# Substitutions in a helical minibinder against a DUF5675 protein

An aspartate stood out at the binding site of the DUF5675 domain-containing protein from Termititenax aidoneus, placing a negative charge on a strand right after two aromatic residues. The design facing it was a minibinder of 84 residues.

Target sequence: MTHFIYNGLPQPQYKIPTTRGKFKVFRDDGTLDFMVEAISGGAGKGALPSGEYIARGFYDTDDPAMSRYGIGFFIRLEPQFETDRTDLLIHLDGGKLGGLGCICLLPQDAPTNIDEVNRTMDRLGNIMVASLDGVRLTVA

Starting binder sequence: MRVFDEFLSYAEAQLRKLRAAAARGASRRELREIKDEFFDEFEDFVREMPRLVRDPAEREELEERFRETGLYFLSEYQAAVRAQ

Modelled complex:
Amino acid sequence: MTHFIYNGLPQPQYKIPTTRGKFKVFRDDGTLDFMVEAISGGAGKGALPSGEYIARGFYDTDDPAMSRYGIGFFIRLEPQFETDRTDLLIHLDGGKLGGLGCICLLPQDAPTNIDEVNRTMDRLGNIMVASLDGVRLTVA
Amino acid sequence: MRVFDEFLSYAEAQLRKLRAAAARGASRRELREIKDEFFDEFEDFVREMPRLVRDPAEREELEERFRETGLYFLSEYQAAVRAQ
Repeated sequence: MTHFIYNGLPQPQYKIPTTRGKFKVFRDDGTLDFMVEAISGGAGKGALPSGEYIARGFYDTDDPAMSRYGIGFFIRLEPQFETDRTDLLIHLDGGKLGGLGCICLLPQDAPTNIDEVNRTMDRLGNIMVASLDGVRLTVA
Repeated sequence: MRVFDEFLSYAEAQLRKLRAAAARGASRRELREIKDEFFDEFEDFVREMPRLVRDPAEREELEERFRETGLYFLSEYQAAVRAQ
């Protein structure tokens, strides 16, 4: 099964717990398909707690915090552990840091490279639609 | 596969709706609403599939057909949005 891993390292310059690192997508045979730089935290209740999640859905949005070049999307995260955190997402970074515990994707050269944003959106959209039971995400 | 035939008829209707909206220059919001409605029904059908189809081999075949239909609709939606 395709699965995701987010490996974020603490960013001590932020007042709220924040991590930055790689969002990795693995094929069902365990090989790396692709990875995208990502940040979690920066605002709200801080970075995603470590643990297992199920990623489900693929939603378009006009929210400027989740959009670049008029292209915006998010994926919902369902924690597989007890937590009071709600509305957890993977989404595209719109150029302002801050998600309420979200994983904000930063495709390579996103500010100047609409093709890379589109490719990332297409890859994730296809994965989410094809994965009828959702995609496992491990937040390390 | 009676379940898939019903879904396919629905999917074809929604695809026609999407294409008609794109042809008249509908907003991205309207196109998104059509896509969201389609995938809400898609998820409902997938969720109910284990109760409607007991044979695991038949269920796996049905899942592949849903997957193919879903991926096709997504591709058409993305093309429509990018053309706006």

Nothing here was measured by experiment: all structures and binding effects were computed predictions.

That aspartate, target Asp60, initially met binder Arg32, Lys35 and Tyr77. The binder's second and third helices also covered a nonpolar patch formed by target Val129, Ala130 and Leu132. Each round made substitutions in the best binder so far, called the parent sequence, and only a predicted improvement replaced it.

## Round 1: Asp36 to Asn and Pro50 to Leu

Neither of these second-helix residues had a steady contact with the target. Against the parent sequence, the pair likely won on binding, and both were carried forward.

Asn36 hydrogen-bonded to the backbone of target Asp60, Leu50 grazed target Asp133, and binder Arg29 gained a salt bridge to target Asp62. Removing a negative charge beside an acidic stretch may have helped, as may replacing a helix-straining proline.

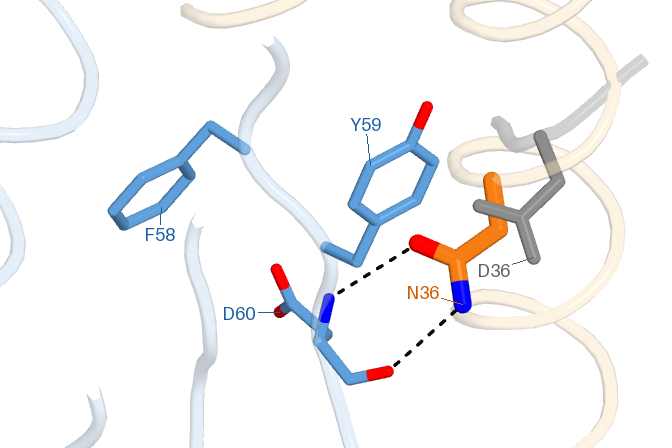
Asp36 to Asn near target Phe58, Tyr59 and Asp60, with the old side chain gray, the new one orange and target residues blue. Throughout, dashed lines are the polar contacts of just the one model drawn; some don't hold up in repeat predictions, and the text doesn't count them.

## Round 2: Phe39 to Ala

Phe39, on the second helix, rested against target Val129. In silico, alanine raised affinity for the target, and it joined the parent sequence.

Ala39 lay against target Tyr59, while binder Phe42 picked up the contact with target Val129. The large ring had perhaps crowded the interface, and a methyl group let the helix settle.

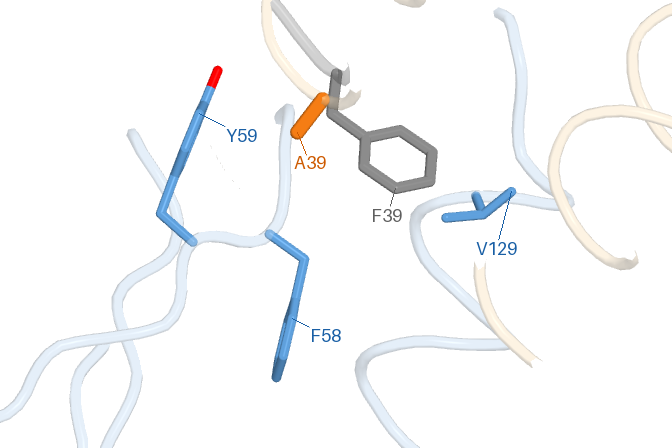
Phe39 to Ala beside target Phe58, Tyr59 and Val129.

## Round 3: Asp40 to Ile and Glu43 to Lys

On the second helix, Asp40 hydrogen-bonded to target Tyr59 and formed a salt bridge with target Arg76, while Glu43 brushed target Arg56, Gly57 and Tyr59. With both substitutions in place, the binder was predicted to fall far short of the parent sequence.

Both new residues only skimmed target Tyr59. The likely cost was losing the polar bonds while bringing a positive charge toward the target's arginines.

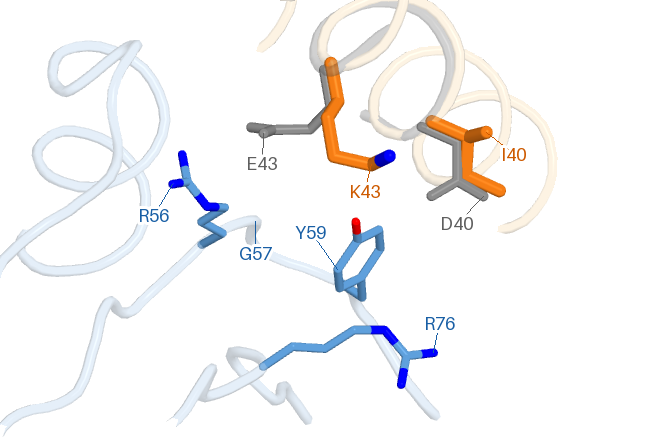
Asp40 to Ile and Glu43 to Lys near target Arg56, Tyr59 and Arg76.

## Round 4: Arg28 to Met and Leu50 to His

At opposite ends of the second helix, Arg28 leaned on target Ile71 and Leu50 lightly touched target Leu132 and Asp133. The substitutions were about neutral for predicted affinity and were not kept.

Met28 found no steady partner, whereas His50 settled against target Leu132. Either these peripheral contacts mattered little, or the loss and gain cancelled.

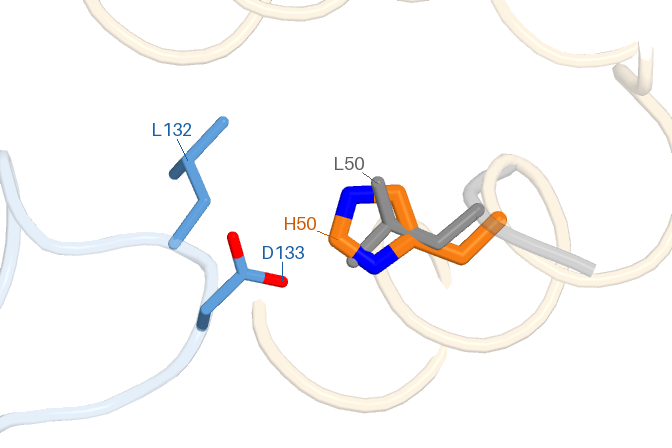
Leu50 to His beside target Leu132 and Asp133.

## Round 5: Leu71 to Glu and Tyr77 to Phe

On the third helix, Leu71 covered target Asn126 and Val129, and Tyr77 hydrogen-bonded to target Asp60. Against the parent sequence, the pair likely lost on binding.

Glu71 hardly reached target Val129 and Ala130. Phe77 still touched target Asp60 but lacked the hydroxyl to bond with it, and that aspartate's salt bridge shifted from binder Lys35 to binder Arg28 and Arg32. Charge on a nonpolar patch and the missing hydrogen bond were both plausible costs.

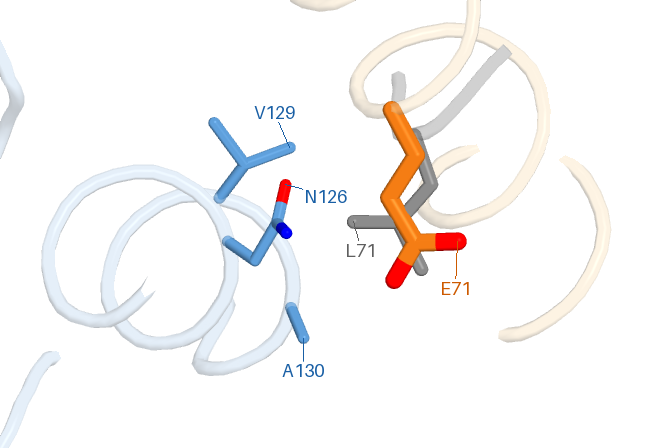
Leu71 to Glu near target Asn126, Val129 and Ala130.

## Round 6: Arg32 to Leu and Val46 to Met

On the second helix, Arg32 lay along target Asp60, Thr61 and Asp62, forming a salt bridge with the last, and Val46 touched target Leu132. In silico, the substitutions lowered affinity.

Both new side chains kept the same neighbors, but leucine could not form the salt bridge, and binder Leu74 lost contact with target Val129. The missing charge was a likely cause, although methionine's extra bulk may have contributed.

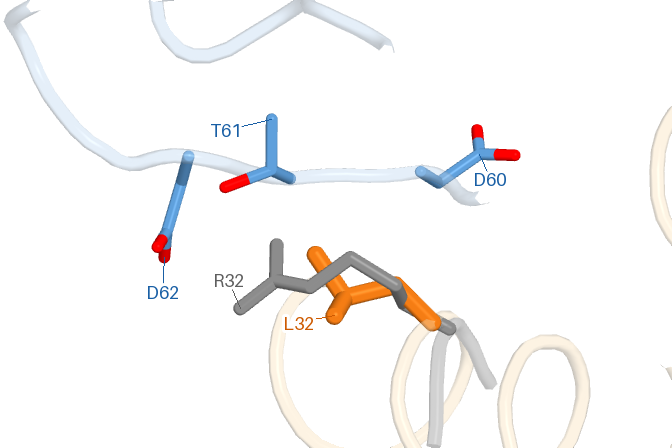
Arg32 to Leu alongside target Asp60, Thr61 and Asp62.

## Round 7: Arg32 to Lys and Asn36 to Lys

Arg32 paired with target Asp62, while Asn36 touched target Tyr59 and bonded to the backbone of target Asp60. With two lysines in place, the binder was predicted to underperform the parent sequence by a wide margin.

The variant could not be placed reliably on the target, so its contacts were unknown. Lysine kept the charge at position 32, but perhaps could not reproduce the hydrogen bonding of either arginine or asparagine.

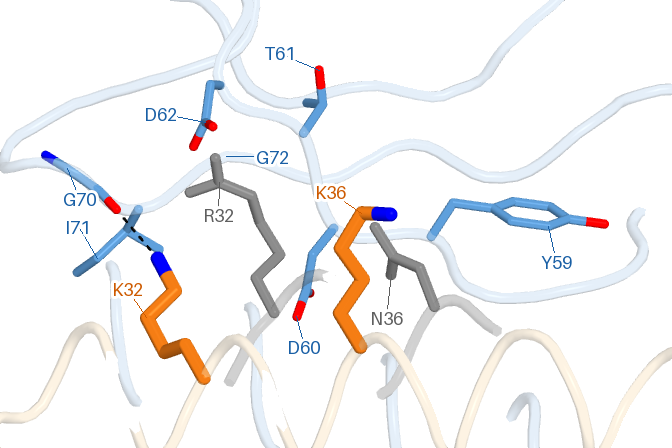
Arg32 to Lys and Asn36 to Lys near target Tyr59, Asp60, Thr61 and Asp62.

## Round 8: Glu63 to Leu and Gly70 to Val

On the binder's third helix, Glu63 rested on target Leu132 and Gly70 just reached target Val129. The substitutions sharply reduced predicted affinity.

No trustworthy binding arrangement emerged. One possibility was that branched valine needed room where glycine had allowed a close approach, but that substitution was not tested alone.

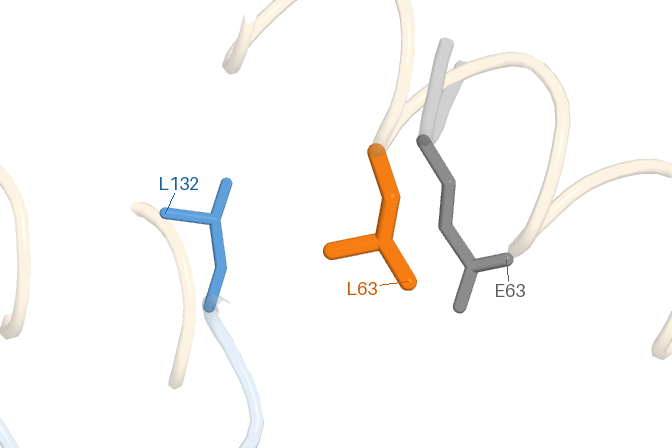
Glu63 to Leu beside target Leu132.

## Round 9: Asp40 to Tyr and Phe42 to Trp

Asp40 bonded to target Tyr59 and Arg76, while Phe42, also on the second helix, spanned target Val129 and Leu132. Against the parent sequence, these larger residues likely lost on binding.

Trp42 kept the nonpolar contacts, and Tyr40 merely leaned on target Tyr59, whose hydrogen bond passed to binder Glu43. Nothing replaced the salt bridge to target Arg76, which may explain the decline, though tryptophan could also have fitted less well.

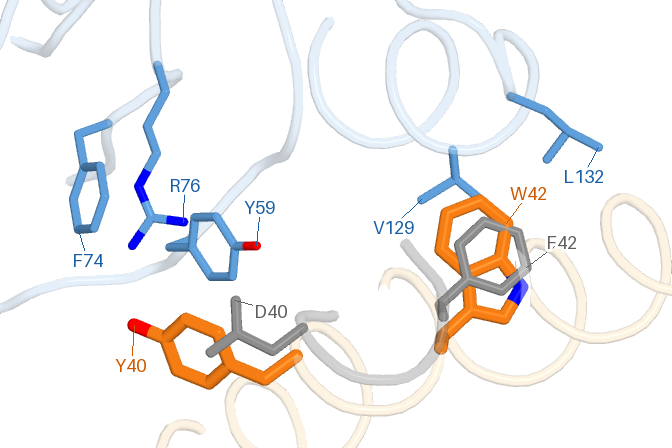
Asp40 to Tyr and Phe42 to Trp among target Tyr59, Arg76, Val129 and Leu132.

## Round 10: Arg28 to Trp and Phe66 to Trp

Arg28 touched target Ile71, and Phe66, on the third helix, grazed target Leu132. In silico, the two tryptophans greatly lowered affinity.

Trp28 lay against target Thr61 instead, and Trp66 remained in faint contact with target Leu132. These modest shifts did not explain so large a loss.

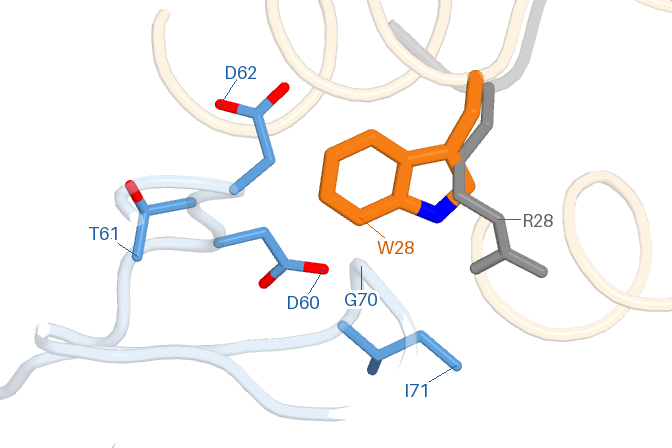
Arg28 to Trp near target Thr61, Gly70 and Ile71.

## Round 11: Asp40 to Glu and Glu63 to Trp

Asp40 held target Tyr59 and Arg76, and Glu63 lay against target Leu132. With both substitutions in place, the binder was predicted to roughly match the parent sequence, which was retained.

Glu40 preserved the hydrogen bond and salt bridge, suggesting that a longer acid could serve here. Trp63 covered target Leu132 and Asp133 without evident benefit.

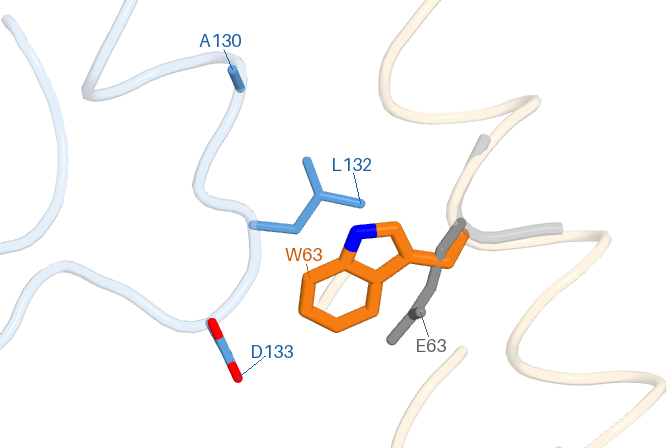
Glu63 to Trp near target Ala130, Leu132 and Asp133.

## Round 12: Lys35 to Tyr and Phe42 to Tyr

Lys35, on the second helix, bonded to the backbone of target Phe58 and formed a salt bridge with target Asp60. Phe42 covered target Val129 and Leu132. The substitutions enhanced predicted affinity, and both were carried forward.

Tyr35 kept the backbone bond and also pressed against target Phe58, while binder Arg28 and Arg32 took over the pairing with target Asp60. Tyr42 kept its nonpolar contacts and added a hydrogen bond to the backbone of target Val129. Each tyrosine thus combined packing with a polar bond, and either could have produced the gain.

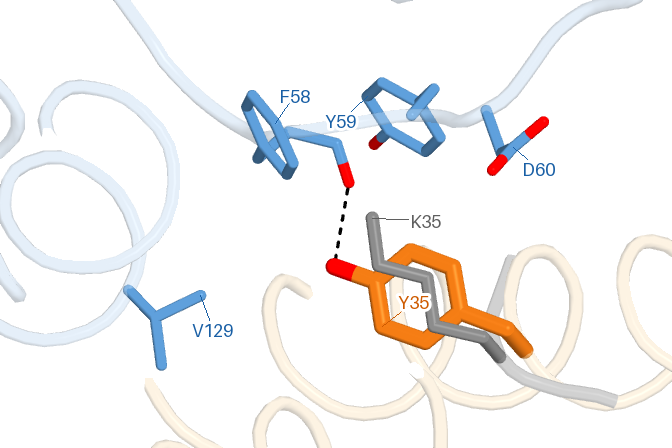
Lys35 to Tyr among target Phe58, Tyr59, Asp60 and Val129.

## Round 13: Ala39 to Tyr and Glu63 to Met

Ala39 touched target Tyr59, and Glu63 sat on target Leu132, close to the like charge of target Asp133. Against the parent sequence, the pair likely lost on binding.

Met63 stayed on target Leu132. Tyr39 reached target Gly57, Tyr59 and Val129, but binder Asp40 lost its salt bridge to target Arg76. As with the original phenylalanine, a ring at position 39 probably kept its neighbors from seating well.

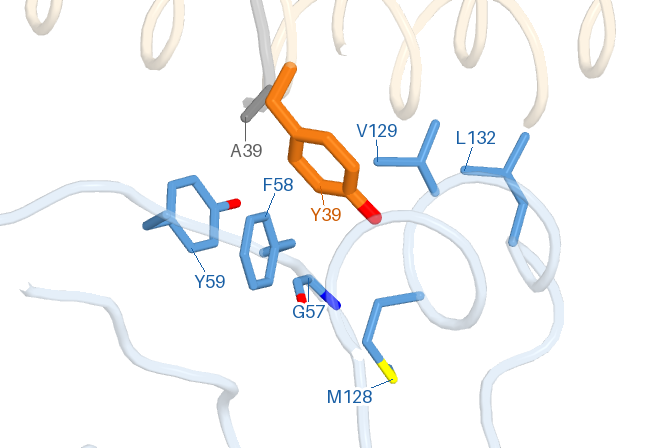
Ala39 to Tyr near target Gly57, Tyr59 and Val129.

## Round 14: Asn36 to Gln and Tyr42 to Leu

Asn36 touched target Tyr59 and bonded to the backbone of target Asp60, while Tyr42 engaged target Val129 and Leu132. In silico, the substitutions lowered affinity steeply.

Gln36 kept the backbone bond but left target Tyr59. Leu42 scarcely reached target Val129, and binder Tyr35 no longer packed against target Phe58. Leucine was probably too short to replace the ring, though the longer amide may have shared the blame.

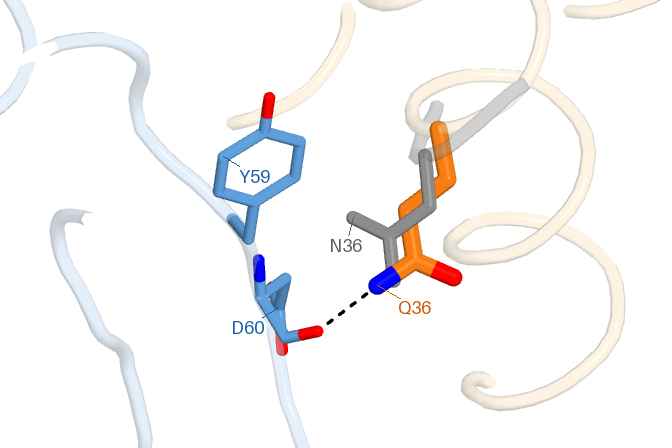
Asn36 to Gln beside target Tyr59 and Asp60.

## Round 15: Arg32 to Leu and Arg82 to Met

Arg32 formed salt bridges with target Asp60 and Asp62, as did Arg82, on the third helix, with target Asp122. With both arginines replaced, the binder was predicted to trail the parent sequence badly.

Its position on the target was too uncertain for contacts to be read. Losing charge pairs at separate acidic spots plausibly left it poorly anchored.

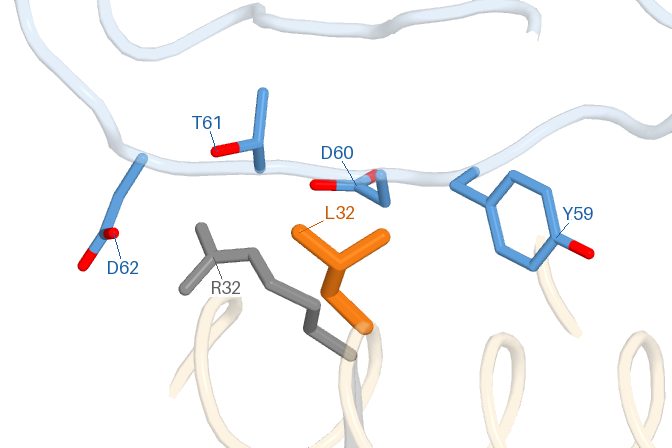
Arg32 to Leu near target Asp60, Thr61 and Asp62, with the variant laid onto the earlier design's pose.

## Round 16: Glu43 to Tyr and Glu63 to Phe

Glu43 skimmed target Arg56, Gly57 and Tyr59, and Glu63 touched target Leu132 near target Asp133. The substitutions reduced predicted affinity.

Tyr43 met target Gly57 and bonded to the backbone of target Met128, while Phe63 stayed on target Leu132. Binder Tyr35 lost its packing against target Phe58, but on balance the contacts offered no clear explanation.

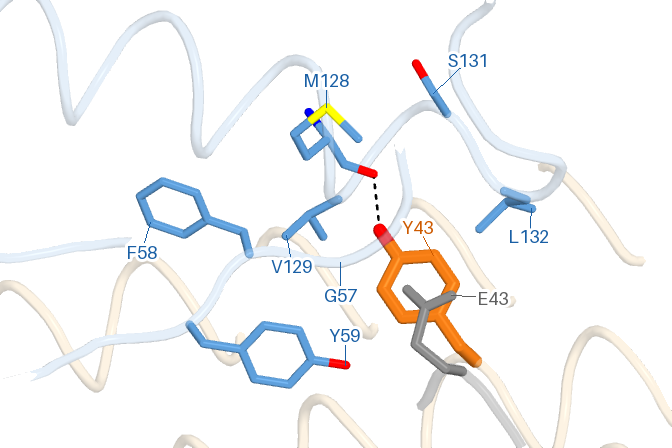
Glu43 to Tyr near target Gly57, Phe58, Tyr59 and Met128.

## Round 17: Tyr42 to Phe and Glu43 to Gln

Tyr42 covered target Val129 and Leu132 and bonded to the valine's backbone, while Glu43 made only glancing contacts. Against the parent sequence, the pair likely tied on binding and was not adopted.

Phe42 kept the packing without the bond, and Gln43 hydrogen-bonded to target Tyr59. The ring at position 42 seemed to matter more than its hydroxyl, unless the glutamine compensated.

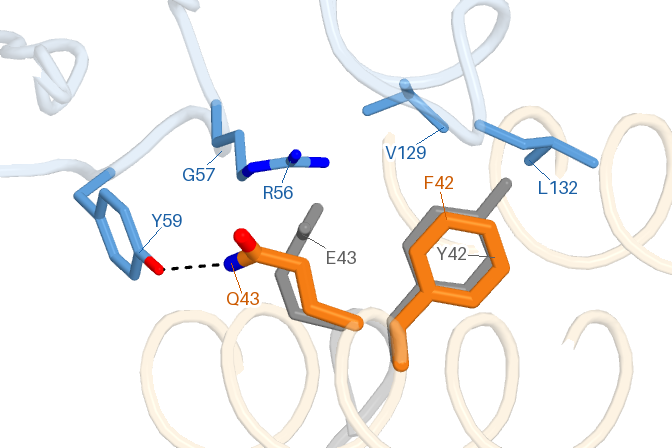
Tyr42 to Phe and Glu43 to Gln near target Tyr59, Val129 and Leu132.

## Round 18: Asp40 to Asn

Asp40 hydrogen-bonded to target Tyr59 and paired with target Arg76. In silico, asparagine left affinity about unchanged, and the parent sequence stood.

Asn40 only brushed target Tyr59, but binder Glu43 took over both interactions. The target apparently favored an acid nearby and accepted it from either position, which would also fit the large loss in round 3, when both were removed.

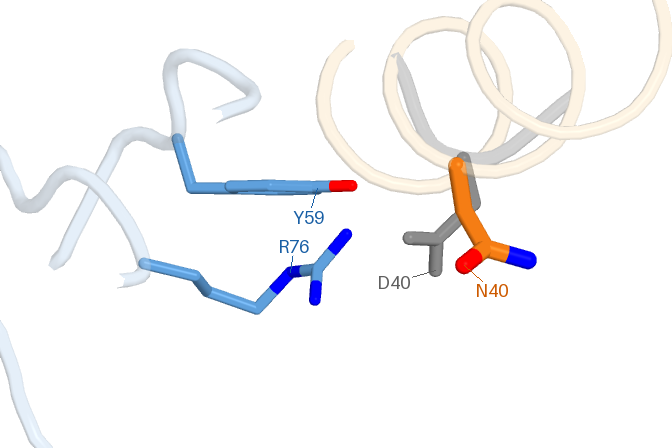
Asp40 to Asn beside target Tyr59 and Arg76.

## The resulting design

The best design came from round 12 and carried Lys35 to Tyr, Asp36 to Asn, Phe39 to Ala, Phe42 to Tyr and Pro50 to Leu. It was predicted to bind far better than the starting binder, and its interface was modelled with confidence.

Final binder sequence: MRVFDEFLSYAEAQLRKLRAAAARGASRRELREIYNEFADEYEDFVREMLRLVRDPAEREELEERFRETGLYFLSEYQAAVRAQ

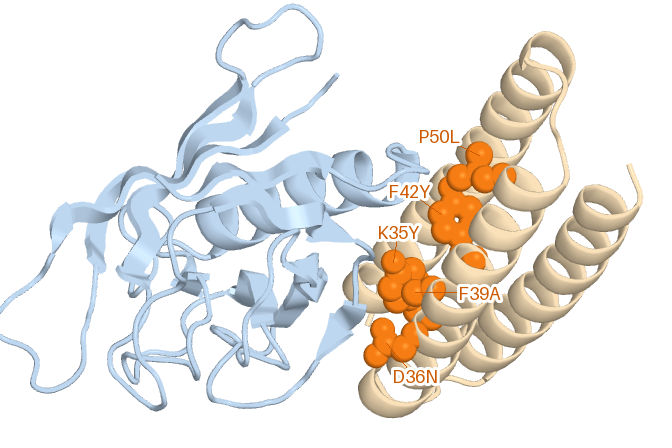
The whole final complex, with the target pale blue, the binder pale orange and side chains that differ from the start as orange spheres.

## What this target wanted from a binder

The predictions favored matched charges: arginines at binder positions 28 and 32 facing target Asp60 and Asp62, another at 82 facing target Asp122, and an acid at 40 or 43 reaching target Arg76 and Tyr59. Every variant lacking binder Arg32 fared worse, although each carried a second substitution, whereas binder Arg28 seemed more dispensable.

Along target Phe58 to Asp60, they favored tyrosine at binder position 35, asparagine at 36, a small residue at 39 and a hydrogen-bonding tyrosine at 77. Over target Val129 and Leu132, they favored tyrosine or phenylalanine at binder position 42, supported by nonpolar side chains at 46, 71 and 74.

The predictions argued against a large ring at binder position 39. Less certainly, because those substitutions came in pairs, they also argued against removing both acids at 40 and 43, shortening 42, adding bulk at 70 or placing a negative charge at 71.